# Mutating an antibody Fv against a DUF967 domain protein

The target was a DUF967 domain protein from leotiomyceta: MSPKVYSARHQGSTSHDVATGPIPSPPTDLEAVKADGDSFTFDQFTVDDAWTLGNLLRQRLTQFAHEKPTLVSIALANSQQVVFQCAVGSGTAPDNEVWVARKRRTVLRFGCSTWLMHCKFKGDEEVFRAKYGMDAAMAAGYAIHGGAVPIRVRGVEGVVAVVVVSGLKQHEDHGVIVETVKGYWQEI

The starting Fv, with VH and VL each numbered sequentially, was: VH: QVQLQESGPGLVKPSETLSVTCTVSGGSVSLRLYSWGWIRQPPGKGLEWIGSIDYSRKTNYNPSLKSRVTISVDTSKNQFSLKLSSVTAADTAVYYCARGFGFYSYSDSRKKHYTFYHWGQGTLVTVSS VL: DIQMTQSPSTLSASVGDSVTITCRASQSVDDALAWYQQKPGKAPKLLIYKADDLVSGVPSRFSGSGSGTEFTLTISSLQPDDFATYYCQQQWSYPYTFGQGTKLEIK

In silico complex, binder last:
Amino acid sequence: MSPKVYSARHQGSTSHDVATGPIPSPPTDLEAVKADGDSFTFDQFTVDDAWTLGNLLRQRLTQFAHEKPTLVSIALANSQQVVFQCAVGSGTAPDNEVWVARKRRTVLRFGCSTWLMHCKFKGDEEVFRAKYGMDAAMAAGYAIHGGAVPIRVRGVEGVVAVVVVSGLKQHEDHGVIVETVKGYWQEI
Amino acid sequence: QVQLQESGPGLVKPSETLSVTCTVSGGSVSLRLYSWGWIRQPPGKGLEWIGSIDYSRKTNYNPSLKSRVTISVDTSKNQFSLKLSSVTAADTAVYYCARGFGFYSYSDSRKKHYTFYHWGQGTLVTVSS
Amino acid sequence: DIQMTQSPSTLSASVGDSVTITCRASQSVDDALAWYQQKPGKAPKLLIYKADDLVSGVPSRFSGSGSGTEFTLTISSLQPDDFATYYCQQQWSYPYTFGQGTKLEIK
């Protein structure tokens, strides 16, 4: 079955539709995750689209910033060029960037969200490492914690970009990406 | 920020249709992952869930009211509405609109549930001759 | 329909006390249970969902626990702002039924 394709919404409203309140949770069933919210295929994904997505995520995450600051990062898959990154709220640490890098590497290697990987292994990192033959040093470069999602483009094989959120609970880090894409882009 | 505002008739005669409209600002009634619900509270009594409609226009109604309830969405006005037919004095209540966000339960990861974070201030509708 | 029974119906306590309100479901609702606070003339305010997930901005003295058929809301070190009516709501299956409420009054 062809993937759902997302396109920038046509102007029909002048208001900015950034949600407030709790972040809707993603499913934990593997087939439900694969069917919706594991990855997003766009008709295009330019630097301007990355800017828009990054700013929408920043705005959505600001309401949590006093309790849990976060980091948003969007990088191209091919070159790993960062095209958007920001800290949301005071109190992030260099360790937040380590988590961003680990989550991004997982998406780039496995072609799926870190939330799907979490659900597949039920959060058991030892089973994950063993399945892929990783030693401790290799495994330290990956994460099966929600918050990183592949971006794909119709007609292009492979992952084009990776969007990462780090700093909330892992289901919230993943869920905010899903909510934001579905809230601002429309299926065609 | 998302705000919900009820507007209703105040007074409805028995046997007529009660109609309340919720106007949504700072957000869209078409947002995916959300549900739009109606809850009522008779004066001095507890809360009763009436029904909901999601972004795909699927409706769920309280069976105790099902034959009398219609919930609908008007995307052009960014509103959703409740109609309750054949009212009696028992339908006198404060009527709330609310937006529910989705989550999944632990034991059935395919079953989606909603809880209500954003509420309107409520509007009293009295059924009296 | 899943019936939700709260206890107690009324609870008197002093500032600084800790209190527990219970909610019992007639059948399992897994973890799909929310707690709301309501003050006179105001809409309900969501405190906790999914049994124990505290809403951002709600004070940490509020906590929830339970699964299946029995749930508790605990408020430690009561503040004047906490005197209100509390409702549980199951969100496992339609209709999403509420408990009858617990009024928390100042002693």

All structures and outcomes below were computed, and none was tested in the laboratory.

Trial 1. VH S109G removed a CDR-H3 side chain that lay against target loop residues T28 and D29 and hydrogen-bonded to the D29 backbone. The mutation was predicted to boost binding, and the variant became the incumbent, the design on which later mutations were made. G109 formed backbone-to-backbone hydrogen bonds with both residues, probably because glycine let the two main chains approach closely.

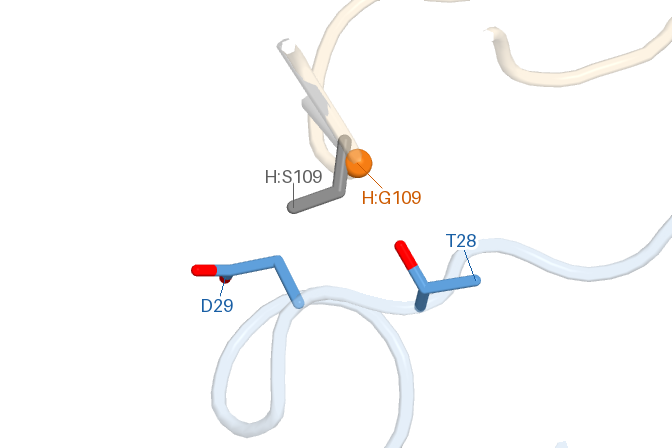
VH S109G beside target T28 and D29, with old side chains gray, new ones orange and target residues blue. Throughout, dashed lines are the polar contacts of just the one model drawn; the text follows the consensus of the predictions, so the two can differ.

Trial 2. VH L33G stripped the side chain from a CDR-H1 leucine that rested on target P24 and E179. Predicted affinity decreased sharply, and the incumbent stayed. Glycine only grazed P24, suggesting that the leucine's nonpolar bulk was needed between the target's loop and helix.

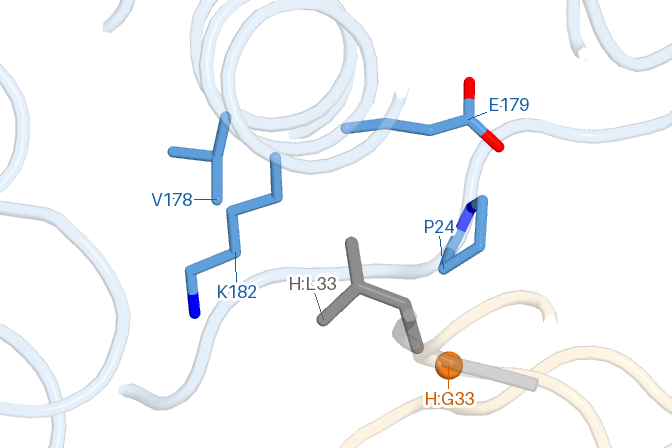
VH L33G with target P24, V178, E179 and K182.

Trial 3. VH L31M+R32K altered CDR-H1, where L31 brushed target A19 and G183, and R32 leaned on target K182. The variant was a better predicted binder and became the incumbent. M31 settled against target E179, while K32 kept the K182 contact and formed a salt bridge with target E187. Either could have helped, although the starting arginine had also reached E187.

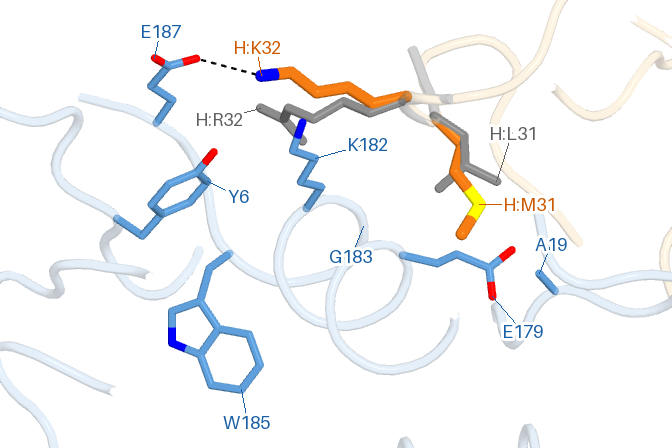
VH L31M+R32K near target E179, K182, G183 and E187.

Trial 4. VH Y117K was combined with VL D53N. The CDR-H3 tyrosine covered target G21 and P22, and the CDR-L2 aspartate formed a salt bridge with target K169. The variant was far less likely to bind, by the model, and was dropped. No reliable complex emerged, so losing the ring, the negative charge or both could have been responsible.

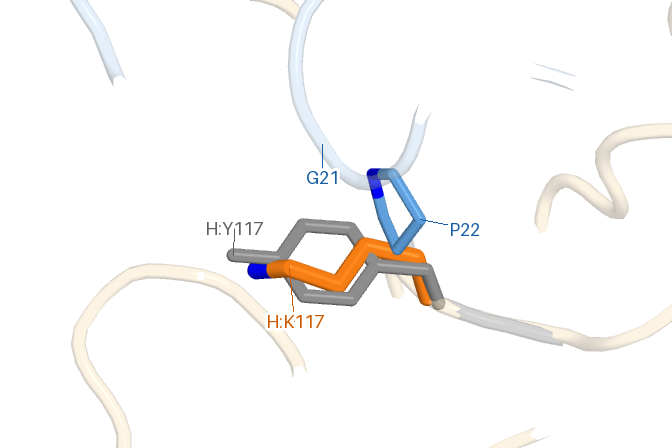
VH Y117K with target G21 and P22.

Trial 5. VH Y106S+R110K changed two CDR-H3 residues: Y106 had no stable contact, while R110 lay against target D29 and formed a salt bridge with it. The pair was expected to enhance affinity and was carried forward. S106 remained uninvolved, K110 touched D29 without the bridge, and VH Y104 regained a contact with target S25 lost in trial 3. These small changes did not clearly explain the gain.

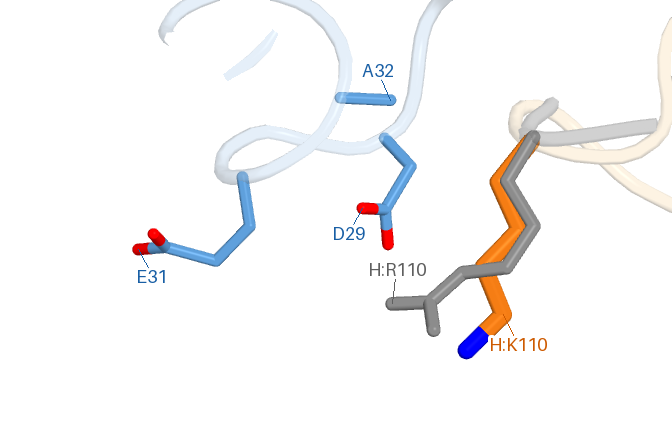
VH R110K near target D29, E31 and A32.

Trial 6. VH R57G+G102R+H113K changed one CDR-H2 and two CDR-H3 positions. Only G102 engaged the target, through a main-chain hydrogen bond with S25. Predicted affinity increased, making this the new incumbent. R102 kept that bond, added another to the S25 backbone and formed a salt bridge with target D36. These contacts may have contributed, but so might G57 or K113, although neither held the target directly.

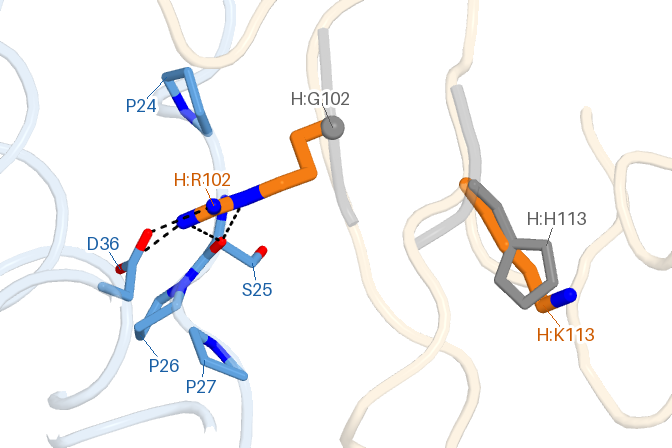
VH G102R+H113K, shown with target P24 to P27 and D36.

Trial 7. VH M31L restored the original leucine in place of a methionine that by now only skimmed target E179. Predicted binding was essentially unchanged, and M31 stayed. L31 found no lasting contact and VH K32 slipped off target K182, so methionine seemed to offer little at this peripheral position.

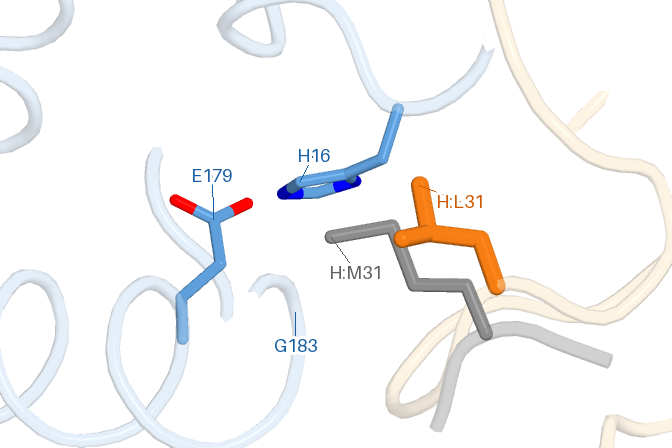
VH M31L near target H16, E179 and G183.

Trial 8. VH F103I, at a CDR-H3 position just touching target S25, accompanied VL D53E, at the salt bridge to target K169. The pair made little difference to expected affinity and was not adopted. I103 was equally marginal and E53 preserved the bridge, suggesting that either acid could reach the lysine.

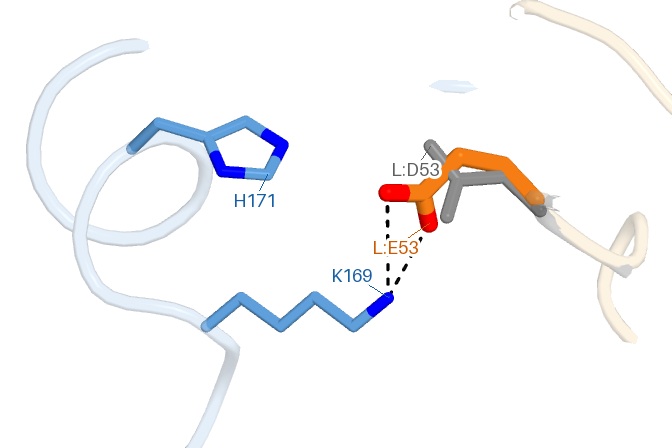
VL D53E with target K169 and H171.

Trial 9. VH Y34F+R102P was combined with VL V29I. Y34, in CDR-H1, rested on target P24 and hydrogen-bonded to target E179; R102 held target S25 and D36; and V29 had no stable contact. The combination was predicted to diminish binding, so the incumbent stood. F34 kept P24 but lacked the hydroxyl for E179. P102 touched P24 and retained the main-chain bond to S25, but lost the second bond and the salt bridge, while I29 stayed uninvolved. The missing polar contacts were plausible causes.

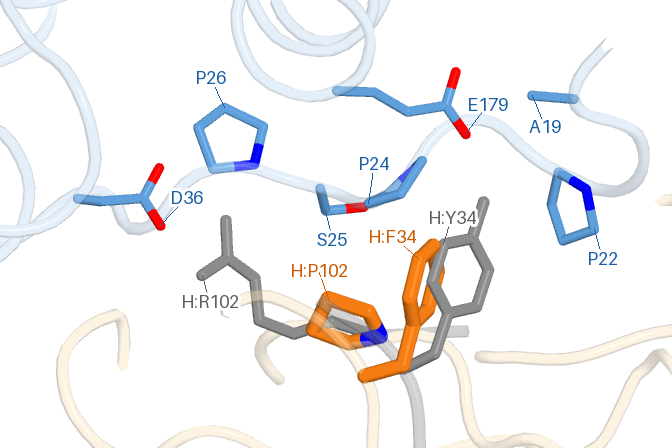
VH Y34F+R102P with target P24, S25, D36 and E179.

Trial 10. VH Y34M+Y117V replaced two tyrosines, the first contacting target P24 and E179, the second target G21 and P22. The result was a poorer predicted binder and was set aside. M34 scarcely reached its partners, V117 retained only P22, and VL S56 and G57 lost their hydrogen bonds to target E67. Flat rings probably fitted the proline-rich loop better than these side chains did.

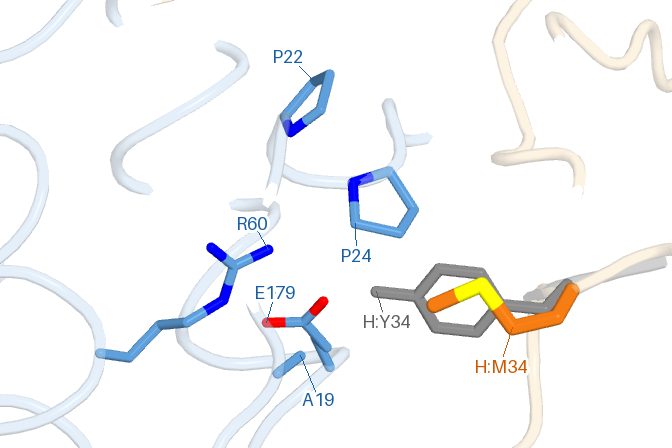
VH Y34M near target P22, P24 and E179.

Trial 11. VH R102V+Y104K altered the arginine that held target S25 and D36 and the CDR-H3 tyrosine lying along target S25, P26 and P27. The pair was expected to reduce affinity greatly and was discarded. The Fv shifted on the target, V102 lost the S25 bonds, and VH L33 and Y34 left target P24. K104 touched P27 and formed a salt bridge with D36, but sat near the like charge of target K182. The new bridge apparently could not compensate for the disrupted fit.

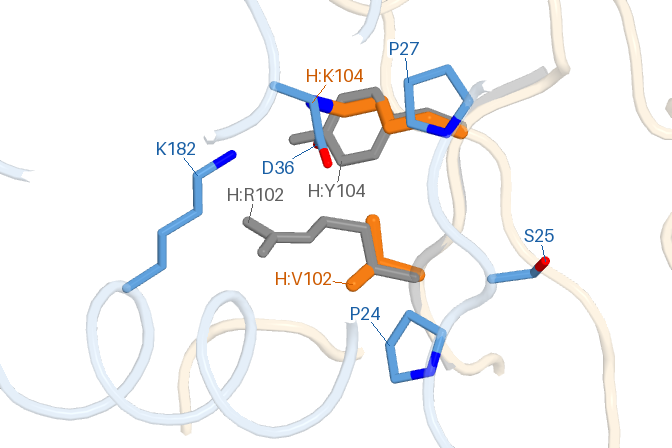
VH R102V+Y104K with target P24, S25, P27, D36 and K182, the old binder overlaid on the new pose.

Trial 12. VH R102L+Y104F revisited the same residues, with their contacts to target S25 through P27 and D36. The variant was about as likely to bind as the incumbent, by the model, and did not replace it. L102 kept the main-chain bond to S25, and F104 preserved the tyrosine's packing. The D36 salt bridge and the tyrosine hydroxyl therefore looked dispensable.

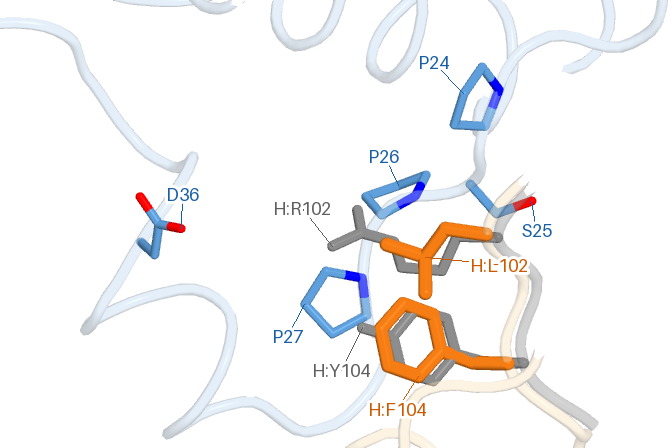
VH R102L+Y104F with target P24 to P27 and D36.

Trial 13. VH Y104F+H118R changed the ring over target S25 to P27 and a CDR-H3 histidine hydrogen-bonded to target T20. Predicted affinity held steady, as did the incumbent. F104 again covered the same stretch and R118 maintained the bond to T20, so each replacement seemed to do its predecessor's job.

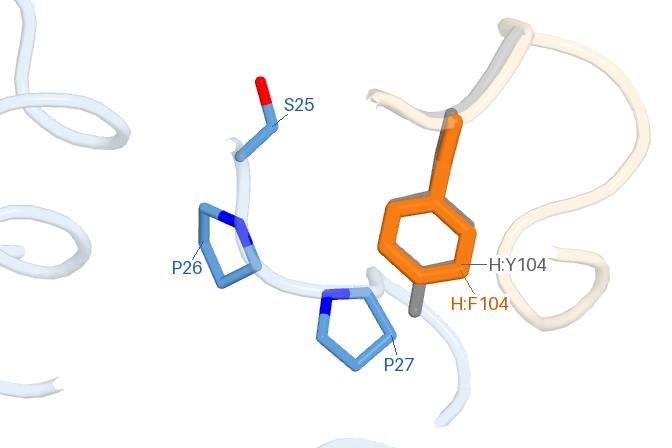
VH Y104F with target S25, P26 and P27.

Trial 14. VH F101M+Y117R replaced two CDR-H3 rings that both lay on target P22, with Y117 also covering target G21. This was a much poorer predicted binder and was not kept. M101 reached P22 and P24, but R117 held only P22, and the VL hydrogen bonds to target E67 vanished. As in trial 10, losing Y117 may have unsettled the neighboring VL contacts, though M101 could have shared the blame.

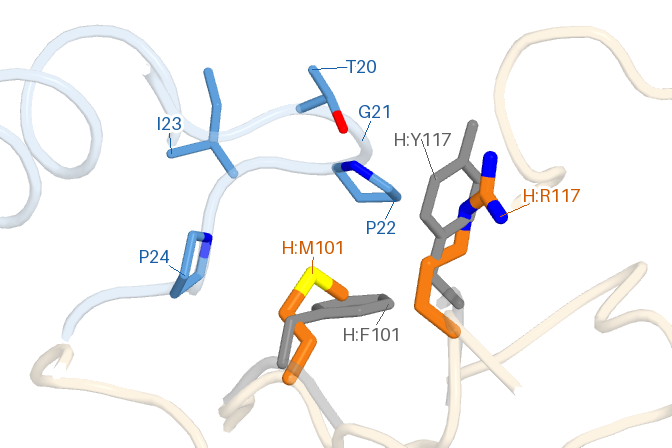
VH F101M+Y117R along target T20 to P24.

Trial 15. VH F103L replaced the phenylalanine that brushed target S25. Expected affinity hardly moved, and F103 remained. Leucine made similarly faint contact, as isoleucine had, suggesting that this position asked little of a nonpolar side chain.

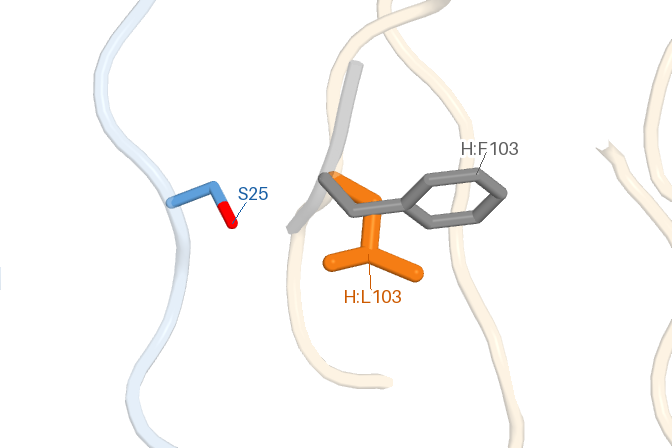
VH F103L beside target S25.

Trial 16. VH Y34F+F101Y removed the hydroxyl that bonded to target E179 and added one to the ring on target P22. Predicted affinity decreased, leaving the incumbent in place. Y101 gained a hydrogen bond to the target T20 backbone and spread over G21, P22 and P24, while F34 kept only P24. The lost E179 bond, shared with trials 9 and 10, was the likelier cause, though it was never tested alone.

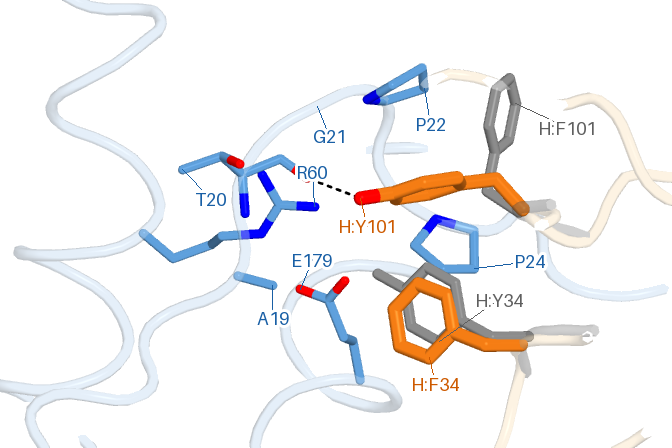
VH Y34F+F101Y with target T20, G21, P22, P24 and E179.

Trial 17. VH F101L+Y104M exchanged the rings on target P22 and on target S25 to P27 for nonaromatic side chains. The pair was predicted to diminish binding severely and was rejected. The model could not place the Fv reliably, leaving no contacts to interpret, but hydrophobicity alone appeared insufficient at one or both positions.

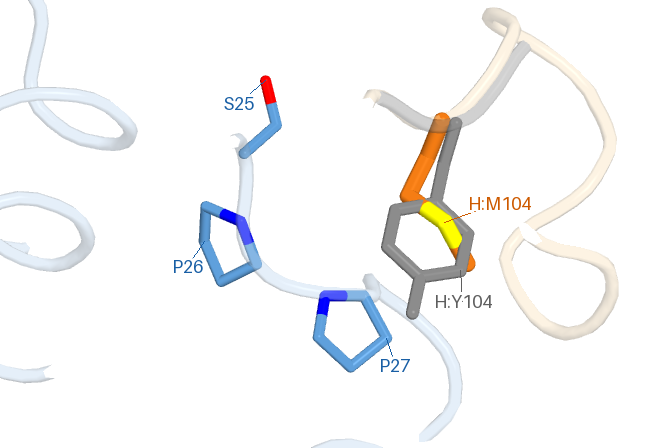
VH Y104M with target S25, P26 and P27, the variant overlaid on the earlier design's pose.

The best design was the incumbent from trial 6, carrying VH L31M+R32K+R57G+G102R+Y106S+S109G+R110K+H113K and an unchanged VL. It was a far better predicted binder than the starting Fv, with a confidently modelled interface.

Its sequence was: VH: QVQLQESGPGLVKPSETLSVTCTVSGGSVSMKLYSWGWIRQPPGKGLEWIGSIDYSGKTNYNPSLKSRVTISVDTSKNQFSLKLSSVTAADTAVYYCARGFRFYSSSDGKKKKYTFYHWGQGTLVTVSS VL: DIQMTQSPSTLSASVGDSVTITCRASQSVDDALAWYQQKPGKAPKLLIYKADDLVSGVPSRFSGSGSGTEFTLTISSLQPDDFATYYCQQQWSYPYTFGQGTKLEIK

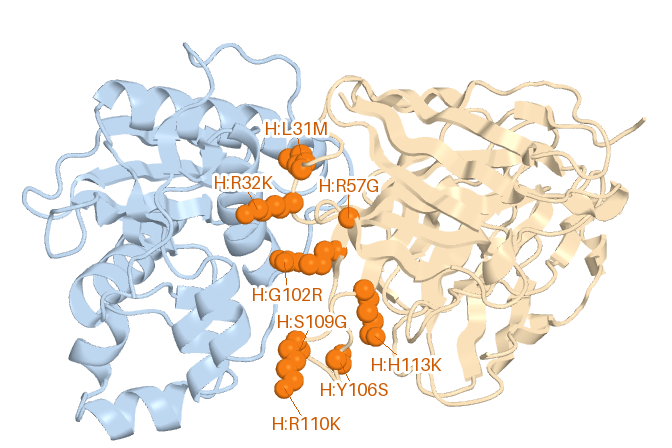
The final complex, with the target pale blue, the Fv pale orange and side chains that differ from the start as orange spheres.

The predictions favored a binder that covered the target's proline-rich loop, T20 to D29, with rings and paired with its backbone. That meant aromatic residues at VH 101 and 117 over target P22, and tyrosine or phenylalanine at VH 104 along target S25 to P27. Main-chain bonds came from VH 102, where arginine or leucine served, and from glycine at VH 109. Beside target P24 and E179, the model preferred leucine's bulk at VH 33 and tyrosine with its hydroxyl at VH 34.

Around this core, the favored designs had a basic residue at VH 32 near target E187, an acid at VL 53 facing target K169, and hydrogen bonds from VL S56 and G57 to target E67. Salt bridges to target D29 and D36 appeared optional, and VH 31, 103 and 118 tolerated the replacements tried. The predictions argued against glycine at VH 33, removing the VH Y34 hydroxyl, and trading the rings at VH 101, 104 or 117 for aliphatic or charged side chains, although only the first was tested in isolation.